A tryptophan on a β-strand, in a sheet that also carries valines and an isoleucine, is the most distinctive residue of this site on a WGR domain-containing protein from Alphaproteobacteria. The binder is a helical minibinder of 77 residues. All structures and outcomes here are predictions, with no binding measurements behind them.

Target sequence: MDILISYDIADGNPDAHEPLLTAAEKEGLLYVWKGANYVNRLPNTTLWGIFDSAEAANEAFDRALKKVGRDLGYTVKLEKRATTPMGSSLVTSDTRKKPETR

Starting binder: MSKEELQQRYAAFAEKQGVSSEEAKEDFERFYGIYSRLAENNPEGLIRQFEALLAYTGSESKKLILRFLRDFVKEQQ

Each trial makes substitutions in the parent, the best binder so far, and is judged against it. Residues belong to the binder unless marked as the target's.

## Trial 1: N42S, E51V, K63R

N42S shortens a loop residue, E51V removes a charge from helix 3, and K63R keeps one in helix 4. The starting binder has no reliable placement on the target, so its contacts are unknown. The set is predicted to be damaging and is dropped. The variant's placement is uncertain too, leaving no structural explanation.

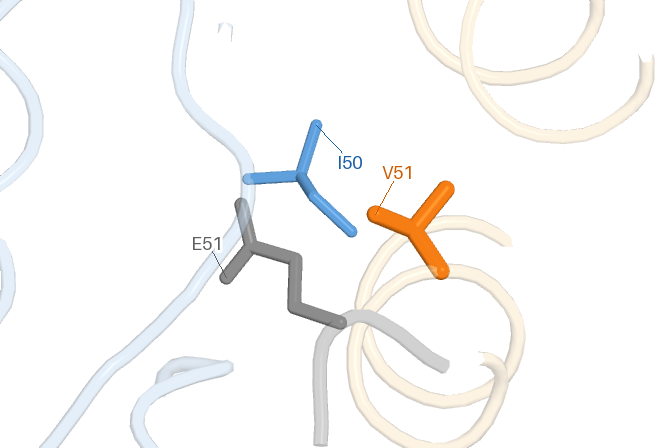
E51V near target I50, with the old binder laid onto the new pose; in close-ups the old side chain is gray, the new one orange and target residues blue. In every panel, a dashed line is a polar contact in that particular model; only those that persist from model to model count as bonds in the text.

## Trial 2: E51H, L53F, R70Y

E51H and L53F in helix 3 and R70Y in helix 4 put rings at positions with no known contacts. They are predicted to be tolerated, with no real gain, so the parent stays. No clear binding mode emerges.

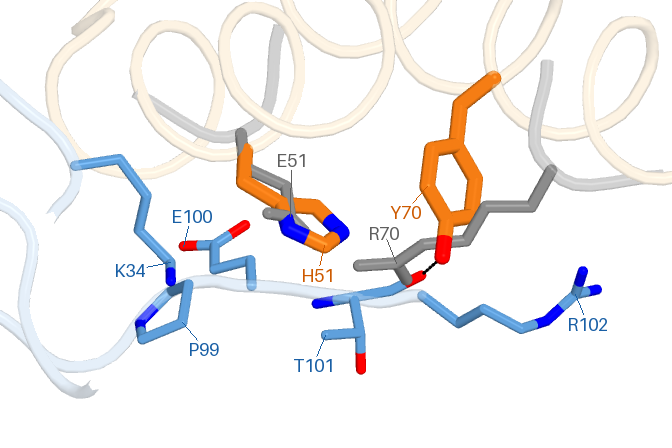
E51H and R70Y with target K34 and P99 through R102.

## Trial 3: I34F, L38N, G45Y

Helix 2 takes the bulkier I34F and the polar L38N, while G45Y adds a ring to helix 3. The old residues have no assignable partners. Predicted to be damaging, the combination is discarded, and without a dependable pose the cause stays open.

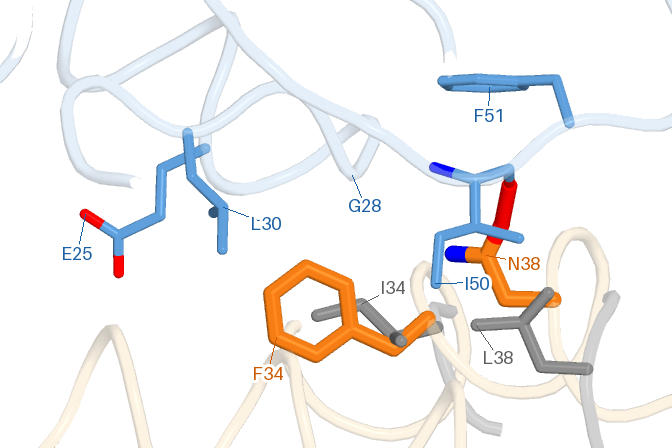
I34F and L38N with target E25, G28, L30, I50 and F51.

## Trial 4: A52F

A52F enlarges a helix 3 alanine whose contacts are unknown. On its own it is predicted to be damaging, and alanine stays. The ring may be too large, but there is no trustworthy complex to check this against.

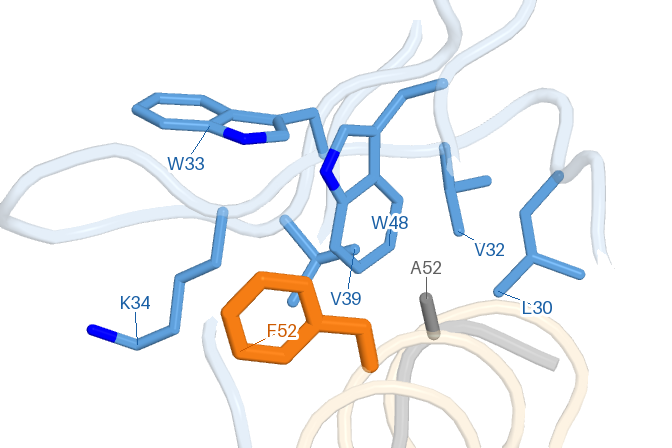
A52F among target L30, V32, V39 and W48.

## Trial 5: E40K, L54F, Y56F

E40K reverses a charge in helix 2, while in helix 3 L54F adds a ring and Y56F removes a hydroxyl. None of the old residues has defined contacts. Together the substitutions are predicted to be advantageous, and the variant becomes the parent.

The binder now adopts a clear pose, with F56 against target V32, T95, R96 and K97. Neither K40 nor F54 touches the target consistently. Phenylalanine plausibly suits the valine and the carbon stems of the basic residues, with no hydroxyl to strip of water, although its effect is not isolated.

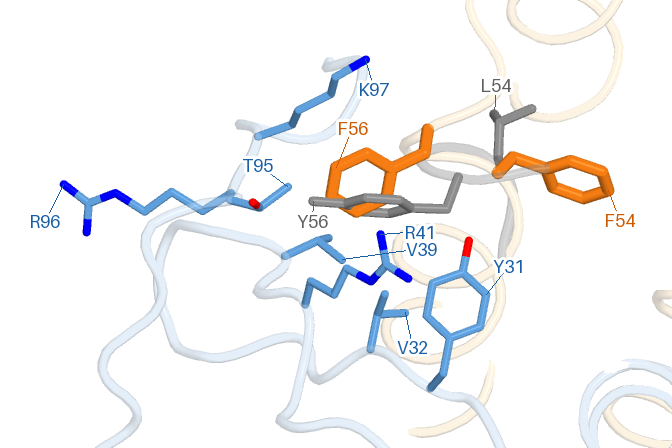
Y56F and L54F with target V32, V39, R41 and T95 through K97.

## Trial 6: L38N, N41D, F56Y

L38N replaces a leucine resting on target I50, N41D alters a helix 2 residue with no steady partner, and F56Y restores the hydroxyl beside target V32 and T95 through K97. This trial is predicted to be damaging and is not kept. The pose becomes uncertain, perhaps because two nonpolar contacts gain polar groups at once.

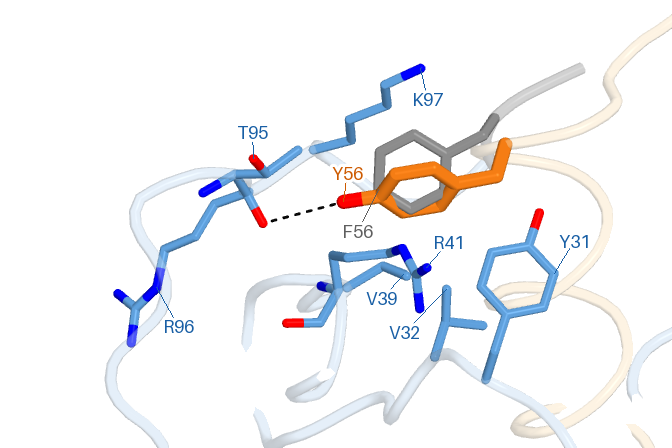
F56Y with target V32, V39, R41 and T95 through K97.

## Trial 7: N42L, Q49I, K63N

The substitutions are N42L, Q49I and K63N. In the parent, N42 grazes target I50 and K63 lies against target E100. Q49, in helix 3, hydrogen-bonds to the backbone of target G28 and contacts target L30, W48 and I50.

The set is predicted to be severely damaging and is rejected. No reliable pose remains. Q49I is a likely contributor, since isoleucine has neither glutamine's reach nor its hydrogen-bonding amide.

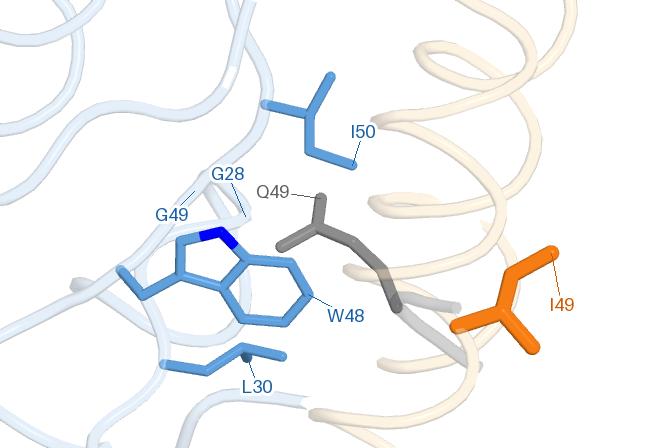
Q49I with target G28, L30, W48 and I50, the variant laid onto the parent's pose.

## Trial 8: Q49F, E51L, R67E

Q49F replaces the same glutamine. E51L removes a glutamate that forms a salt bridge with target K34 and touches target P99, and R67E reverses a helix 4 charge next to target R102. The result is predicted to be strongly damaging, so the parent stands. The binder again lacks a clear placement, suggesting that any relief of repulsion at position 67 cannot offset the polar interactions given up in helix 3.

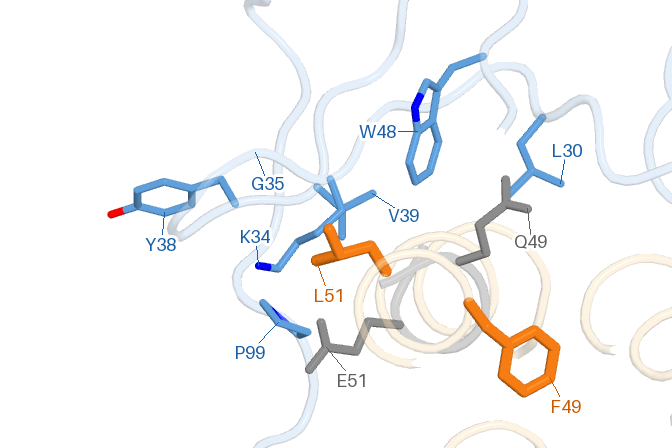
Q49F and E51L with target L30, K34, W48 and P99, the variant laid onto the parent's pose.

## Trial 9: R30M, F31Y, N41K

R30M, F31Y and N41K all lie in helix 2. R30 forms a salt bridge with target E25, while F31 and N41 make no lasting target contact. The three are predicted to be highly advantageous and are carried forward.

M30 lies against target T22, E25 and K26, Y31 hydrogen-bonds to target E25, and K41 forms a salt bridge with target D52. Elsewhere, F54 meets target E100 as K63 leaves it, F56 reaches target R41, and A55 gains a backbone hydrogen bond with target K97. The gain may come from covering the target's helix with methionine while giving both acids a partner, but no single substitution can be credited.

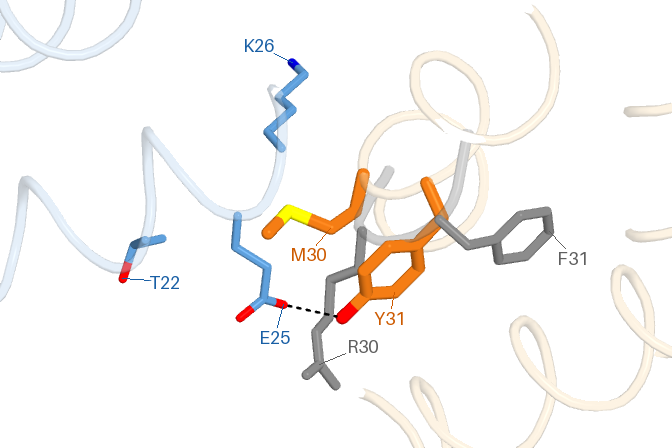
R30M and F31Y with target T22, E25 and K26.

## Trial 10: F54L

F54L returns to the starting leucine at a position where the ring leans on target E100. This substitution is predicted to be strongly advantageous and enters the parent.

L54 only brushes target E100, which gains a salt bridge with R70. Packing is added between M30 and target T22 and between E51 and target K34, while E51 leaves target P99 and the A55 hydrogen bond disappears. The smaller side chain may free the target's glutamate for a better-matched, charged partner. L54F may therefore have been just a passenger in trial 5.

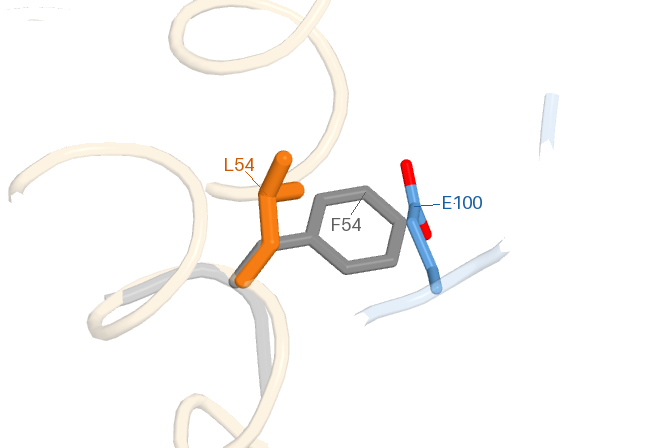
F54L beside target E100.

## Trial 11: K74I

K74I replaces a helix 4 lysine in marginal contact with target R102. Isoleucine is predicted to be tolerated, making little difference, and is not adopted. It does settle against that arginine, but this peripheral contact appears to be worth little.

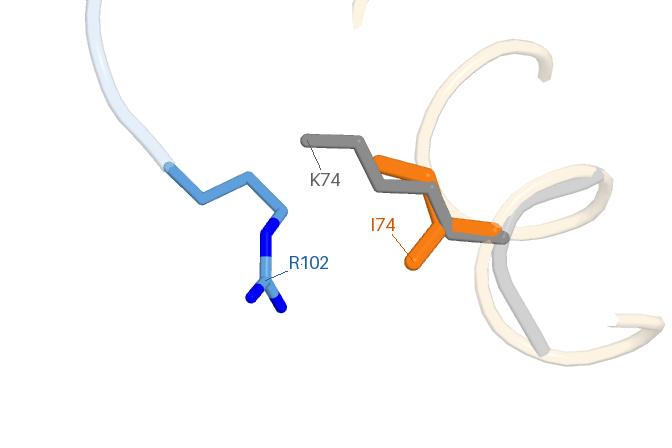
K74I beside target R102.

## Trial 12: M30F, R48F, L54V

M30F replaces the methionine on target T22, E25 and K26, and L54V shortens the leucine skimming target E100. R48F removes a helix 3 arginine that pairs with target D2, hydrogen-bonds to the backbone of target K34, and rests on target K34 and W48. The combination is predicted to be severely damaging and is dropped.

F48 keeps the packing but neither polar bond, and F30 misses target E25. Although A55 gains target P99, F56 loses target R96, and R67 and R70 lose their salt bridges to target E100. Nonpolar contact seems a poor replacement for these charge pairs.

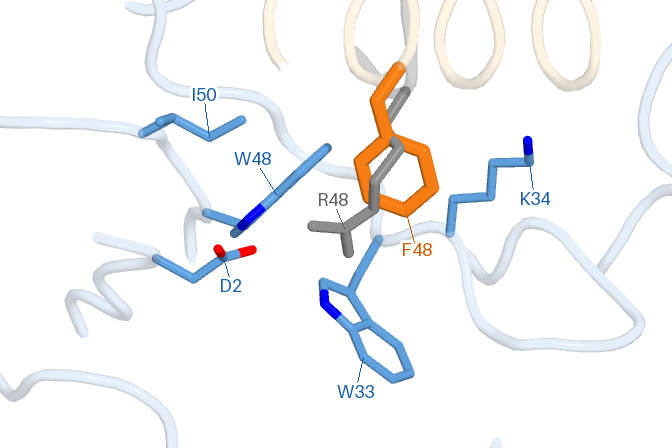
R48F with target D2, K34 and W48.

## Trial 13: M30R, I34V, L38N

M30R, I34V and L38N alter the face of helix 2, where M30 covers target T22, E25 and K26, I34 sits on target G28, and L38 meets target I50. Jointly they are predicted to be very damaging, and the parent is retained.

R30 hardly reaches target K26, V34 shifts to target K26 and E27, and N38 hydrogen-bonds to the backbone of target I50. R37 loses its own bond to that backbone and approaches the like-charged target R63. Y31 and F56 also lose some packing, though L66 gains target E100. The new hydrogen bond apparently cannot make up for a disrupted nonpolar face.

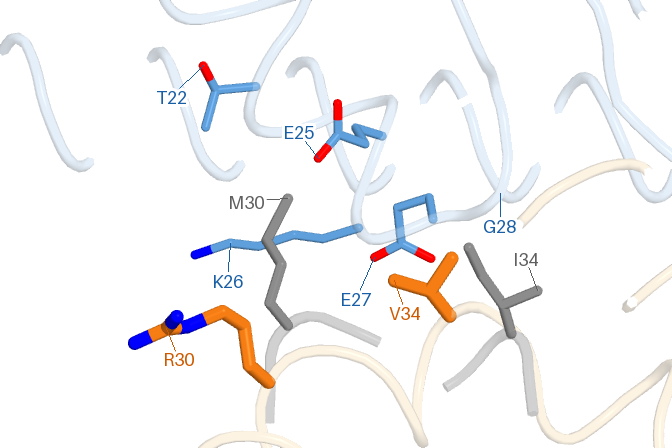
I34V and M30R with target T22 and E25 through G28.

## Trial 14: M30A, R37W, E51K

M30A trims the same methionine, and E51K reverses a charge lying against target K34. R37W replaces a helix 2 arginine that hydrogen-bonds to the backbone of target E27 and I50 and contacts target F51. The set, predicted to be strongly damaging, is discarded.

A30 retains only target K26, W37 lies on target I50 and F51 without the hydrogen bonds, and K51 touches target K34 and P99. Reduced coverage, lost backbone bonds and neighbouring lysines could each contribute.

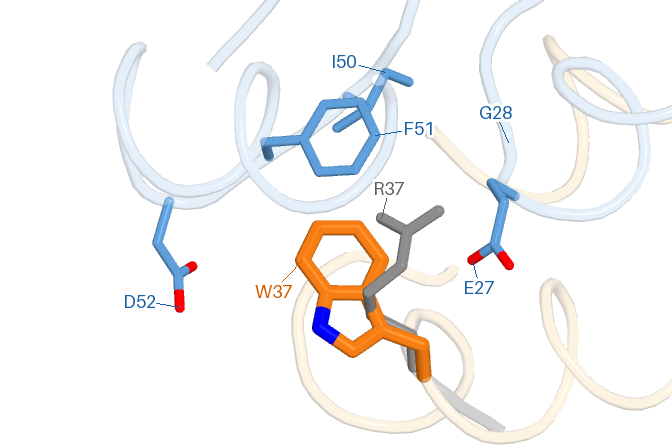
R37W with target E27, I50 and F51.

## Trial 15: R48A, A52F, A55S

R48A removes the arginine engaging target D2, K34 and W48, while A52F and A55S replace alanines that both sit on target V39. These helix 3 substitutions are predicted to be severely damaging and are not kept. The binder can no longer be placed reliably, possibly because it loses a polar anchor while gaining bulk and a hydroxyl at a close, nonpolar contact.

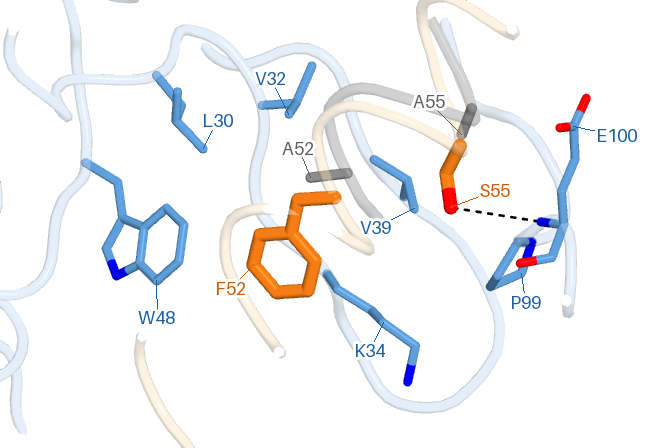
A52F and A55S with target V32, K34, V39 and W48.

## Trial 16: A52T

A52T puts a branched, polar residue in place of an alanine touching target V39. It is predicted to be damaging, so alanine stays. T52 reaches target V32, W33, V39 and W48, but R48 loses its backbone hydrogen bond to target K34 and its packing on target K34 and W48. Even modest extra bulk seems to displace a more valuable neighbour.

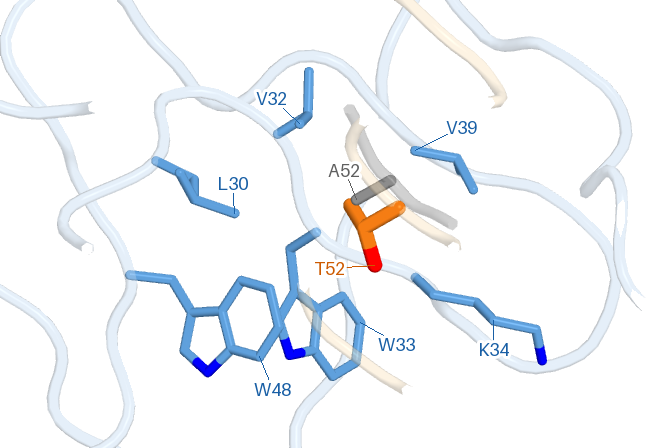
A52T among target V32, W33, K34, V39 and W48.

## The best design

The best binder comes from trial 10 and differs from the start by R30M, F31Y, E40K, N41K and Y56F. Together these are predicted to be highly advantageous, and the interface is modelled with confidence.

Final binder: MSKEELQQRYAAFAEKQGVSSEEAKEDFEMYYGIYSRLAKKNPEGLIRQFEALLAFTGSESKKLILRFLRDFVKEQQ

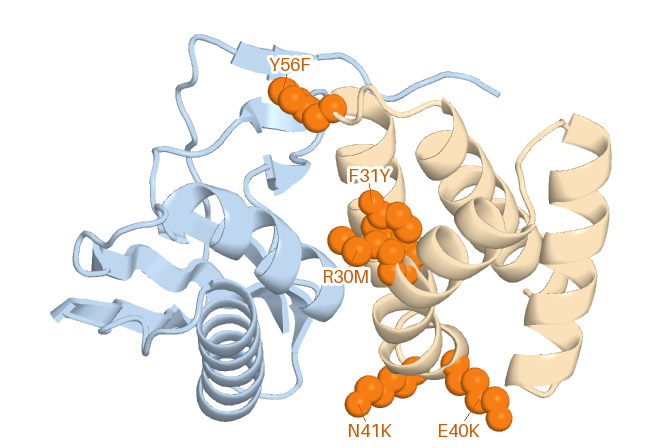
The final complex, with the target pale blue, the binder pale orange and side chains that differ from the start as orange spheres.

## What this target wants from a binder

On helix 3, the predictions favor phenylalanine at 56 against target V32, V39, R41 and T95 through K97, with alanines at 52 and 55 over target V39. Around target W48 they favor long polar side chains that both pack and hydrogen-bond: arginine at 48, which also pairs with target D2, and glutamine at 49.

On helix 2, the favored pattern is a nonpolar face of M30, I34 and L38, bordered by Y31 bonding to target E25, R37 to the target backbone and K41 to target D52. Leucine is preferred to phenylalanine at 54, where it may leave target E100 open to R67 and R70 of helix 4.

The predictions argue against enlarging position 52, making the nonpolar contacts polar, or trading R37, R48 or Q49 for hydrophobic residues. Of these preferences, only those at 52 and 54 rest on single substitutions; the rest are inferred from grouped substitutions and modelled contacts.